Client: My target is an HK97 gp10 family phage protein from Bacillota. The site is a mostly helical surface with adjoining loops, and the binder is an antibody Fv.

Target: MSIKRCWYIMFKDNSKEVKKALENAINNSLEDIGKVGMAESQLRTPVDTGKLRRSQTYQVDNKNKHVDIGVTQEAPYGVFVELGTSRQQSQPFLRDGIMNNIDKFQNIIDKHLRKLR

Starting design: VH: EVQLQESGPSLVKPSQTLSLTCSVTGDSITSNIWSWIRKFPGNKLEYMGYINSNGNTNYHPSLKSRISITRDTSKNQHYLQLSSVTTEDTATYYCANDRGDYWGEGTLVTVSA VL: DIVLTQSPATLSVTPGDSVSLSCRASQSIDILLHWYQQKSHESPRLLIKYILLQLSGIPSRFSGSGSGTDFTLSINSVETEDFGMYFCQQGYIRPLTFGGGTKLEIK

Predicted starting complex, target first:
Amino acid sequence: MSIKRCWYIMFKDNSKEVKKALENAINNSLEDIGKVGMAESQLRTPVDTGKLRRSQTYQVDNKNKHVDIGVTQEAPYGVFVELGTSRQQSQPFLRDGIMNNIDKFQNIIDKHLRKLR
Amino acid sequence: EVQLQESGPSLVKPSQTLSLTCSVTGDSITSNIWSWIRKFPGNKLEYMGYINSNGNTNYHPSLKSRISITRDTSKNQHYLQLSSVTTEDTATYYCANDRGDYWGEGTLVTVSA
Amino acid sequence: DIVLTQSPATLSVTPGDSVSLSCRASQSIDILLHWYQQKSHESPRLLIKYILLQLSGIPSRFSGSGSGTDFTLSINSVETEDFGMYFCQQGYIRPLTFGGGTKLEIK
């Protein structure tokens, strides 16, 4: 299962150089957010499902200015672990890994944007 | 503000079980990852294990046969149990949150006959 | 297990000096390296997470860099309150491990 999390910054385009530098800063931010979010999710993943931990990944969509963090089809049961079923309690490793770290994601964006100055 | 406080005996005899409590105020223990870390004489740190927000645990493999981390959400506490201790388990024991912002003050536990 | 090797073991400096503390991992850990400070008679304090993210309230003179296997904590213009132990910690491969530490001391 994949959970989409989008963080993006909107700027008015004032020049080619500013737009290109901003695109690079956004892309680098999304890459780091993906890595951090995936690592935080992996810390929360149940240990006895090592395949579930290893099947986690992220993908940057620079066109739409977001990053997806989720589980590949190699562990399709991940959705039942994340959301739970009528017979098992949810273990929201993806949601908690992302939502507990919003401040870090904002700091990543700030770090990359400050490099433009 | 989040505060963590370790409590338990300061002296434990070899072969007994070391039991420590971490009391948390200012945050819910179900909203974070809570860790136990110990510092040996000589300033070596060991990450013993953690309990995550949904109650799953992860332990250092060298401790896996002897360690248990549990919690009581109604008391907002989590616990460390380390069985079959030896003098090599003498260390300062810390509880911490995994966001890294908050550590307890630490408690020295000496294992001695 | 991932071994983190910190060097030097002890670094003697005068306040105002700029210093770099090294942490080397036995295999790649990407950006998943954290830095802690422990002053005498205090609990450890997280300074920097994920190589470069300073925690709230950490002075700007602390910065981190590196990737893969080689990581550096830099302190620009050391202040007297900075003396103590510094540990790196990897959060990538279980078990989570600490480095052996660098002692930053006066003179």
């Amino acid at each position: 299962m994949s959970i989409k999390r989008c963080w993006y910054i909107m700027f008015k385009d004032n020049s080619k150089e500013v737009k290109k530098a901003l695109e690079n800063a956004i892309n680098n931010s999304l890459e780091d957010i993906g890595k951090v979010g995936m690592a935080e999710s992996q810390l929360r993943t149940p240990v006895d499902t090592g395949k579930l931990r290893r099947s986690q990944t992220y993908q940057v969509d620079n066109k739409n200015k977001h990053v997806d963090i989720g589980v590949t089809q190699e562990a399709p049961y991940g959705v039942f672990v994340e959301l739970g079923t009528s017979r098992q309690q949810s273990q929201p490793f993806l949601r908690d890994g992302i939502m507990n770290n919003i401040d870090k994601f904002q700091n990543i964006i700030d770090k990359h944007l400050r490099k433009l100055r | 503000e989040v505060q963590l406080q370790e409590s338990g005996p300061s002296l434990v005899k070899p072969s007994q079980t070391l039991s420590l409590t971490c009391s948390v105020t200012g945050d819910s223990i179900t909203s974070n990852i809570w860790s136990w870390i110990r510092k040996f004489p000589g300033n070596k740190l060991e990450y013993m294990g953690y309990i995550n927000s949904n109650g799953n645990t992860n332990y250092h493999p060298s401790l896996k046969s002897r360690i248990s981390i549990t919690r009581d959400t109604s008391k907002n506490q989590h616990y460390l149990q380390l069985s079959s201790v030896t003098t090599e388990d003498t260390a300062t024991y810390y509880c911490a949150n995994d966001r890294g912002d908050y550590w307890g003050e630490g408690t020295l536990v000496t294992v001695s006959a | 297990d991932i071994v983190l090797t910190q060097s030097p073991a002890t670094l003697s400096v005068t306040p105002g000096d700029s210093v770099s503390l090294s942490c080397r991992a036995s295999q790649s850990i990407d950006i998943l390296l954290h830095w802690y400070q422990q002053k005498s008679h205090e609990s450890p304090r997280l300074l920097i997470k994920y190589i470069l993210l300073q925690l709230s309230g950490i002075p700007s003179r602390f910065s981190g860099s590196g990737s893969g296997t080689d990581f550096t904590l830099s302190i620009n213009s050391v202040e007297t309150e900075d003396f103590g132990m510094y540990f790196c910690q990897q959060g990538y491969i279980r078990p989570l491990t600490f480095g052996g530490g660098t002692k930053l001391e006066i003179k």

Consultant: All structures and outcomes here are computed, so every statement about binding is a prediction rather than a measurement. Numbering runs sequentially along each chain. At the start, the heavy chain covers target Leu43, Arg44 and nearby loops, while the light chain lies across target Lys35 to Leu43 and Lys104 to Lys111.

Client: The first round puts glycine in place of light Asp30 and valine in place of light Tyr92. What happens?

Consultant: The pair is predicted to weaken binding, so the start remains the working design. Light Asp30 forms a salt bridge with target Lys35, and the backbone of light Tyr92 hydrogen-bonds to target Arg53. The variant has no reliable placement, and neither swap can be blamed alone.

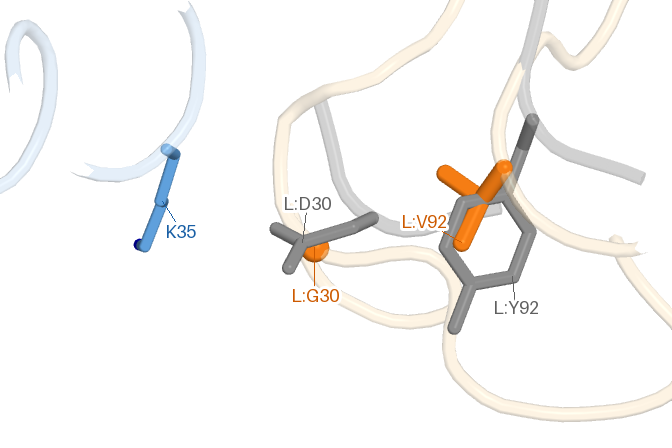
Glycine replaces light Asp30 and valine replaces light Tyr92, with old side chains gray, new ones orange and target Lys35 blue. In every panel, a dashed line is a polar contact in that particular model; the text counts only contacts that most of the models share.

Client: What about arginine in place of light Leu32?

Consultant: Predicted binding is about the same, and leucine stays. Arginine keeps leucine's packing on target Ala39 and adds a hydrogen bond to target Gln42, but brings positive charge near target Arg53. Hydrogen bonds elsewhere also disappear, so gains and costs may cancel.

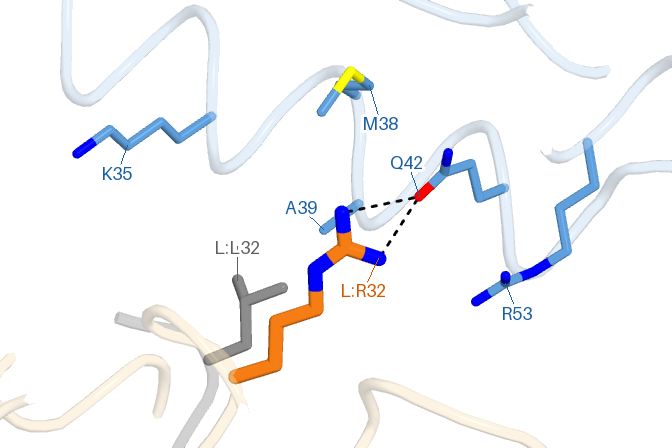
Arginine replaces light Leu32, with target Ala39, Gln42 and Arg53.

Client: And aspartate in place of light Tyr92?

Consultant: Expected binding hardly moves, so the swap is dropped. The backbone bond to target Arg53 goes, and aspartate only grazes target Ala39 and Gln42. Heavy Arg99 gains a salt bridge to target Glu40 and packing on target Leu43, perhaps offsetting this and other lost bonds.

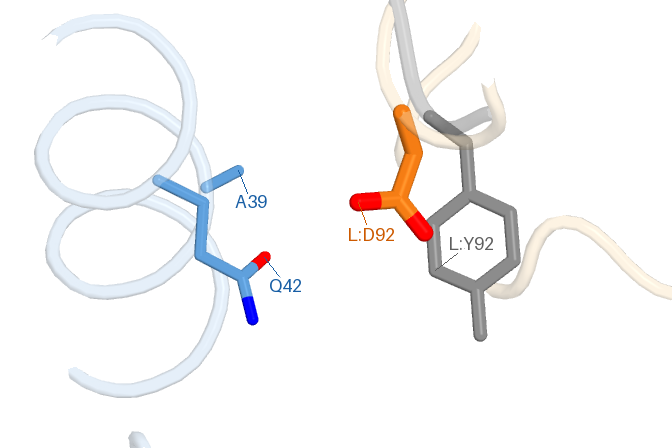
Aspartate replaces light Tyr92, with target Ala39 and Gln42.

Client: How does phenylalanine in place of light Leu52 fare?

Consultant: It is predicted to leave binding much as it is, and is not kept. A backbone hydrogen bond to target Lys111 gives way to packing against that lysine, while light Tyr50 loses its packing on target Glu40.

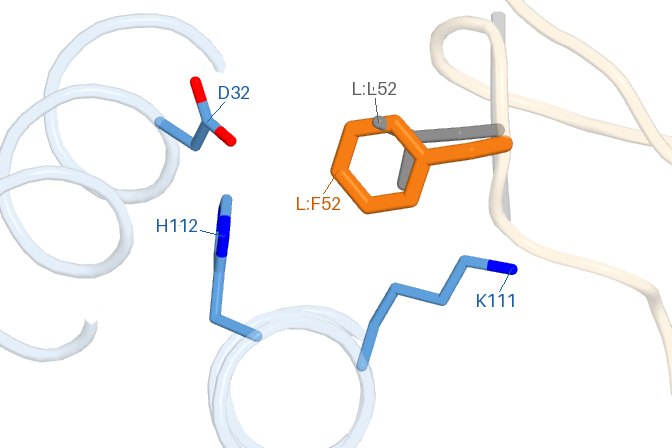
Phenylalanine replaces light Leu52, with target Asp32, Lys111 and His112.

Client: This round has valine in place of light Leu32 and tyrosine in place of light Leu96.

Consultant: Together they are predicted to strengthen binding, and both enter the working design. The smaller valine withdraws to the edge of target Ala39, and light Tyr50 gains packing there. Light Tyr96 rests against target Leu43, which leucine scarcely reaches, and heavy Arg99 joins it. Better cover of these nonpolar residues may outweigh some lost hydrogen bonds, though neither swap is tested alone.

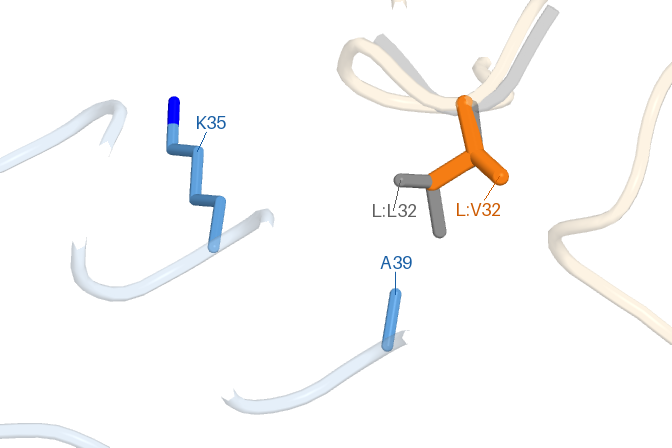
Valine replaces light Leu32, with target Lys35 and Ala39.

Client: What does histidine in place of light Ile31 do?

Consultant: It is predicted to weaken binding sharply, so isoleucine stays. In CDR-L1, isoleucine lies against target Asp32 and Lys35. A flat, polar ring may fit that helical surface poorly, but there is no dependable pose to confirm it.

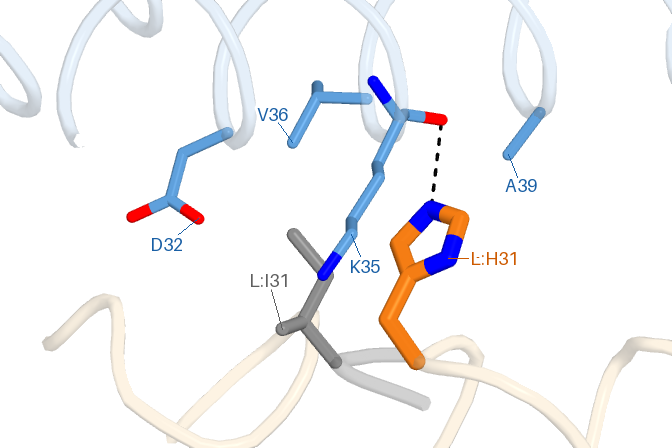
Histidine replaces light Ile31, with target Asp32, Lys35 and Val36.

Client: And tyrosine in place of light Ile31?

Consultant: Predicted binding again falls steeply, and the swap is discarded. The packing on target Asp32 and Lys35 gives way to an uncertain placement. Two different rings faring badly suggests that this spot prefers a compact aliphatic shape.

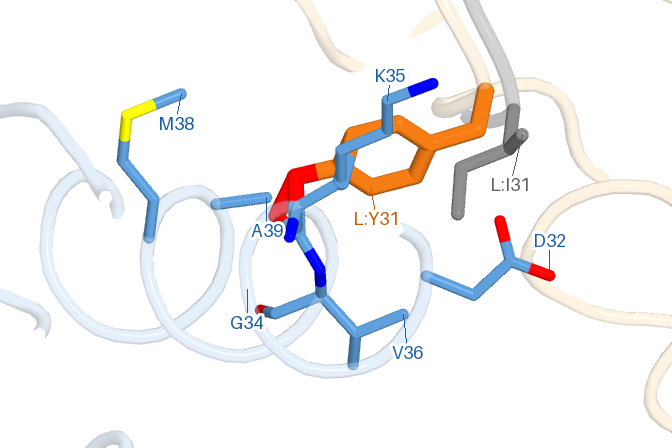
Tyrosine replaces light Ile31, with target Asp32, Lys35 and Ala39.

Client: What about glutamate in place of light Asp30?

Consultant: Modelled binding holds level, and aspartate stays. The longer acid preserves the salt bridge to target Lys35 but no longer packs against it, a difference that seems to matter little.

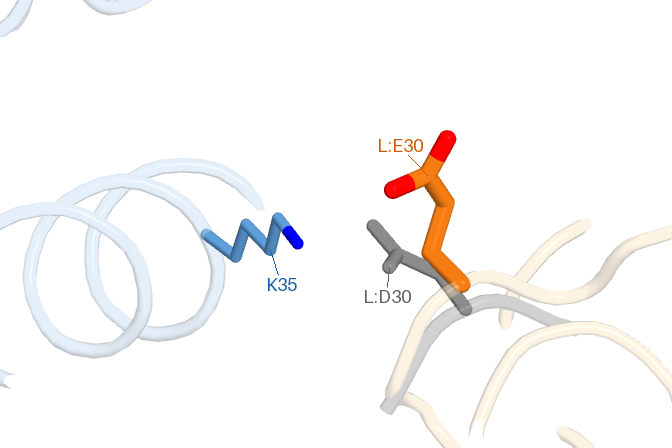
Glutamate replaces light Asp30, with target Lys35.

Client: On the other chain, what about threonine in place of heavy Ile33?

Consultant: This is predicted to weaken binding greatly and is set aside. Isoleucine in CDR-H1 presses against target Leu43 and Arg44, whereas the variant cannot be placed with confidence. Threonine is also branched, but smaller and polar, so it probably covers the leucine and the arginine's hydrocarbon stem less well.

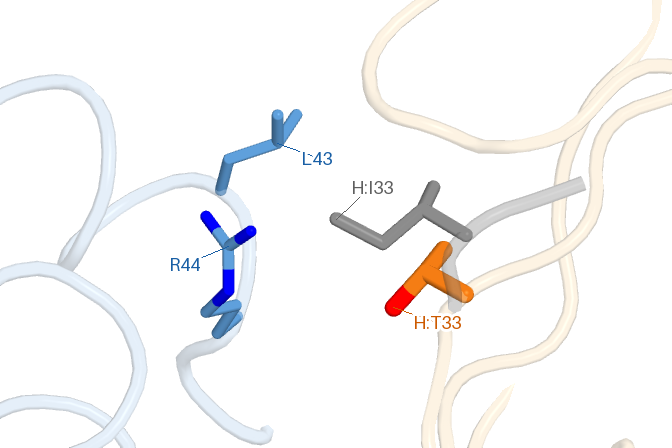
Threonine replaces heavy Ile33, with target Leu43 and Arg44.

Client: Next come isoleucine in place of heavy Arg99 and alanine in place of light Asp30.

Consultant: Much weaker binding is predicted, and neither is kept. In the working design, heavy Arg99 touches target Leu43 and light Asp30 pairs with target Lys35. Alanine cannot form that salt bridge, but with two swaps and no trustworthy pose, the cause stays open.

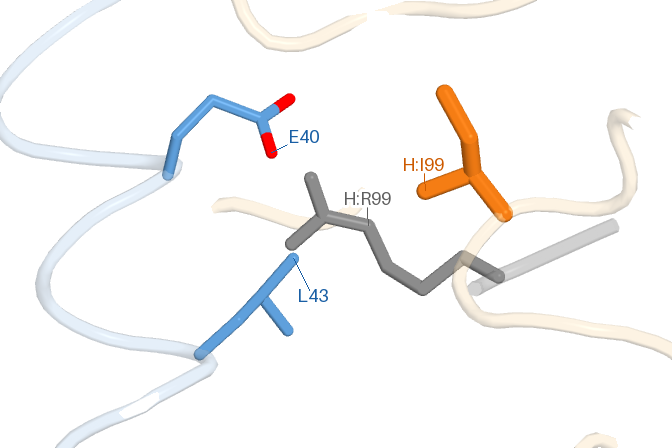
Isoleucine replaces heavy Arg99, overlaid on the earlier design's pose with target Glu40 and Leu43.

Client: What of tyrosine in place of heavy Asp98 with methionine in place of heavy Arg99?

Consultant: That pair is also predicted to weaken binding severely, so the working design stands. It removes an acid near target Glu40, which might seem helpful, along with the arginine lying on target Leu43. No clear pose emerges. CDR-H3 may tolerate the combined change in bulk and charge poorly.

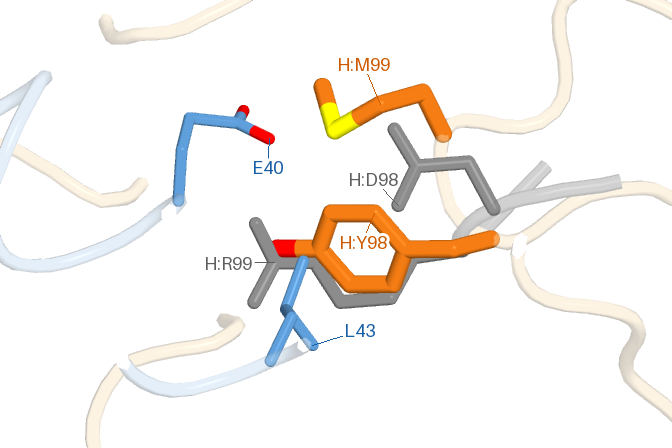
Tyrosine and methionine replace heavy Asp98 and Arg99, overlaid on the earlier design's pose with target Glu40 and Leu43.

Client: How about serine in place of heavy Asn56?

Consultant: No real change in binding is predicted, and asparagine stays. It packs against target Pro46 and hydrogen-bonds to target Gln91, while the shorter serine merely brushes the proline. Those loop contacts appear dispensable.

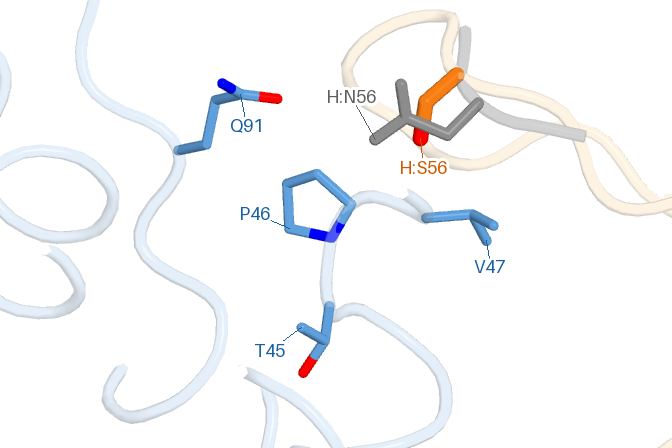
Serine replaces heavy Asn56, with target Pro46 and Gln91.

Client: And threonine in place of light Ile51?

Consultant: The swap is predicted to strengthen binding and joins the working design. Neither residue makes lasting contact with the target. Next door, light Leu52 regains its backbone bond to target Lys111, while heavy Arg99 loses its packing on target Leu43 and light Asp30 its salt bridge to target Lys35. CDR-L2 may settle differently, but the contacts do not clearly explain the gain.

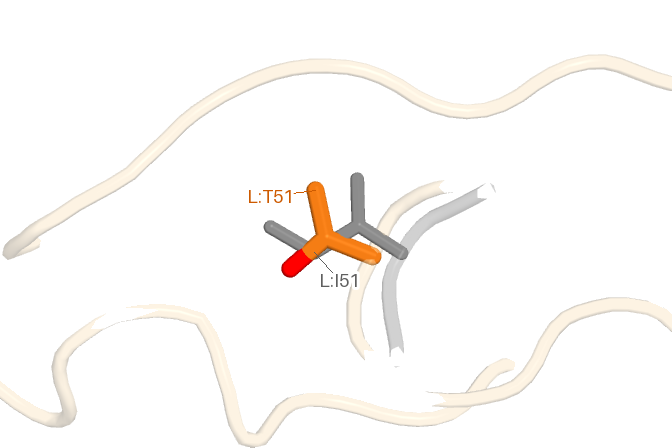
Threonine replaces light Ile51, with no target residue close enough to draw.

Client: What happens with glutamine in place of light Tyr50?

Consultant: A large loss of binding is predicted, so tyrosine stays. It spans target Val36, Ala39, Glu40 and Lys104, and hydrogen-bonds to that glutamate. The variant has no convincing pose. Glutamine can hydrogen-bond too, but probably cannot replace the ring's broad surface.

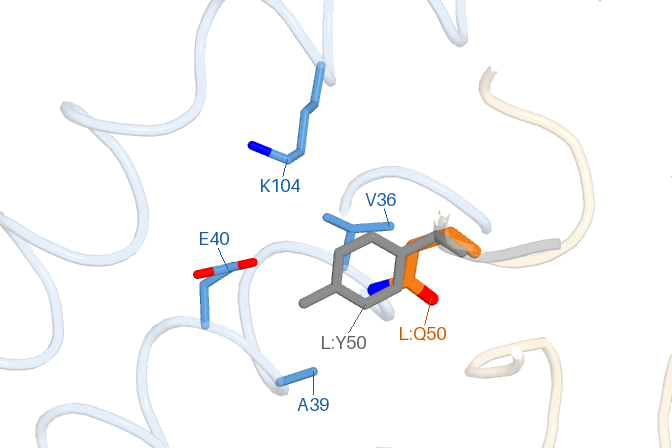
Glutamine replaces light Tyr50, overlaid on the earlier design's pose with target Val36, Ala39, Glu40 and Lys104.

Client: What about alanine in place of heavy Asp98?

Consultant: It is predicted to weaken binding and is not carried forward. Alanine removes the like charge near target Glu40 and just skims target Leu43. However, light Lys49 loses its salt bridge to that glutamate, and hydrogen bonds to the target backbone rearrange. The aspartate may help organize its surroundings despite the apparent repulsion.

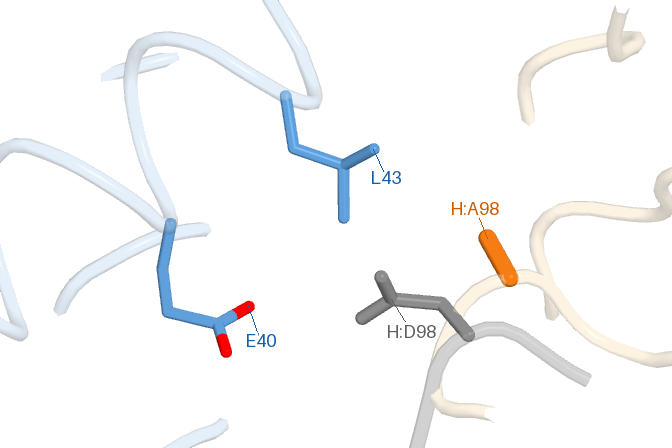
Alanine replaces heavy Asp98, with target Glu40 and Leu43.

Client: And leucine in place of light Ile93?

Consultant: Computed binding is essentially unchanged, and isoleucine remains. It has no consistent target contact, and leucine only grazes target Arg53, so this conservative swap alters little at the interface.

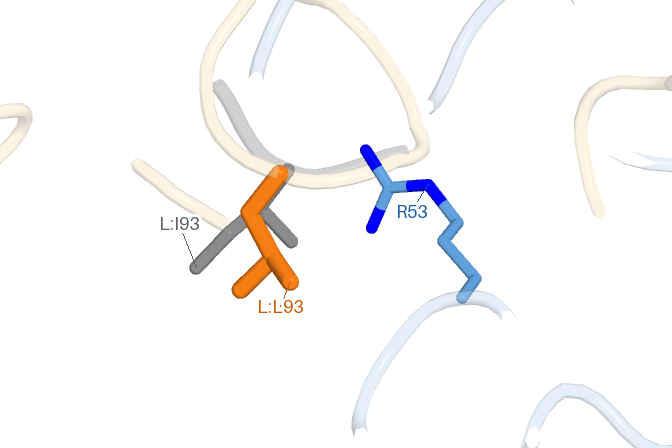
Leucine replaces light Ile93, with target Arg53.

Client: This round puts tyrosine in place of heavy Asn54 and aspartate in place of light Tyr50.

Consultant: The combination is predicted to weaken binding, and both are dropped. Heavy Tyr54 keeps asparagine's contact with target Gln91, adds packing on target Arg44 and Pro92, and hydrogen-bonds to target Asp96 and the proline's backbone. Light Asp50 forms a salt bridge with target Lys104, but retains packing only on target Val36 and sets a negative charge beside target Glu40. Losses there may mask a useful heavy-chain swap, although this round cannot separate them.

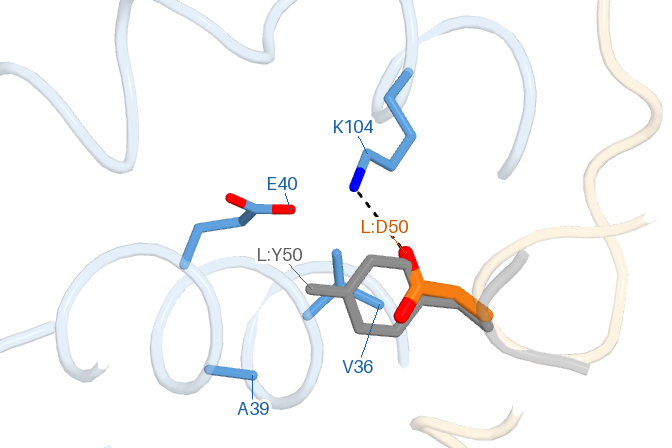
Aspartate replaces light Tyr50, with target Val36, Ala39, Glu40 and Lys104.

Client: How does asparagine in place of light Arg94 fare?

Consultant: It is predicted to strengthen binding, and the working design takes it. Arginine bonds to the backbone of target Gln42 but lies against the like-charged target Arg53. Asparagine makes no persistent contact. Elsewhere, heavy Tyr50 gains a bond to the backbone of target Leu43, and light Lys49 loses its salt bridge to target Glu40. Relief of repulsion is a plausible reason for the gain.

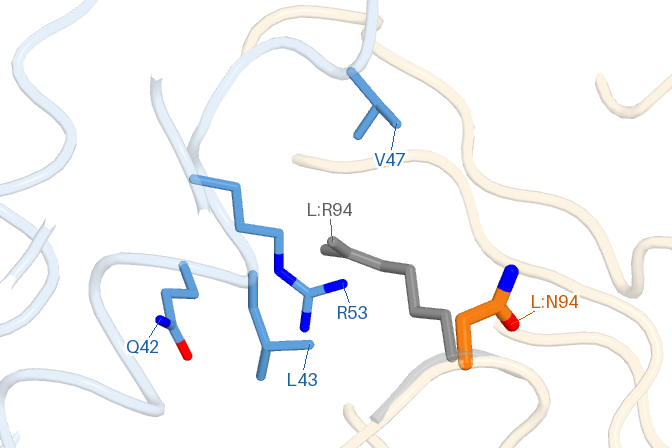
Asparagine replaces light Arg94, with target Gln42, Leu43 and Arg53.

Client: Which design is best overall?

Consultant: The one carrying light Val32, Thr51, Asn94 and Tyr96, with the heavy chain unchanged. It is predicted to bind far more strongly than the start, with moderate confidence in the modelled interface.

Final design: VH: EVQLQESGPSLVKPSQTLSLTCSVTGDSITSNIWSWIRKFPGNKLEYMGYINSNGNTNYHPSLKSRISITRDTSKNQHYLQLSSVTTEDTATYYCANDRGDYWGEGTLVTVSA VL: DIVLTQSPATLSVTPGDSVSLSCRASQSIDIVLHWYQQKSHESPRLLIKYTLLQLSGIPSRFSGSGSGTDFTLSINSVETEDFGMYFCQQGYINPYTFGGGTKLEIK

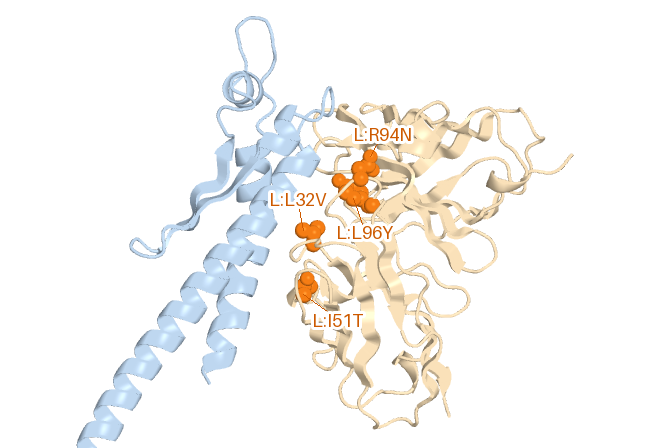
The whole final complex, with the target pale blue, the binder pale orange and side chains that differ from the start as orange spheres.

Client: So what does this target want from a binder?

Consultant: The predictions favor nonpolar cover along the target helix from Asp32 to Arg44. That means isoleucine at heavy 33 against target Leu43 and Arg44, isoleucine at light 31 against target Asp32 and Lys35, and tyrosine at light 50, whose broad ring and hydroxyl suit the patch around target Val36 and Glu40. They also favor tyrosine at light 96 on target Leu43, together with a small valine at light 32.

Around that core, they favor threonine at light 51 and neutral asparagine at light 94, though neither holds the target directly. Either acid serves at light 30, and keeping heavy Asp98 and Arg99 is the safer choice. They argue against rings at light 31, a small polar residue at heavy 33, losing the ring at light 50, and positive charge at light 94 beside target Arg53.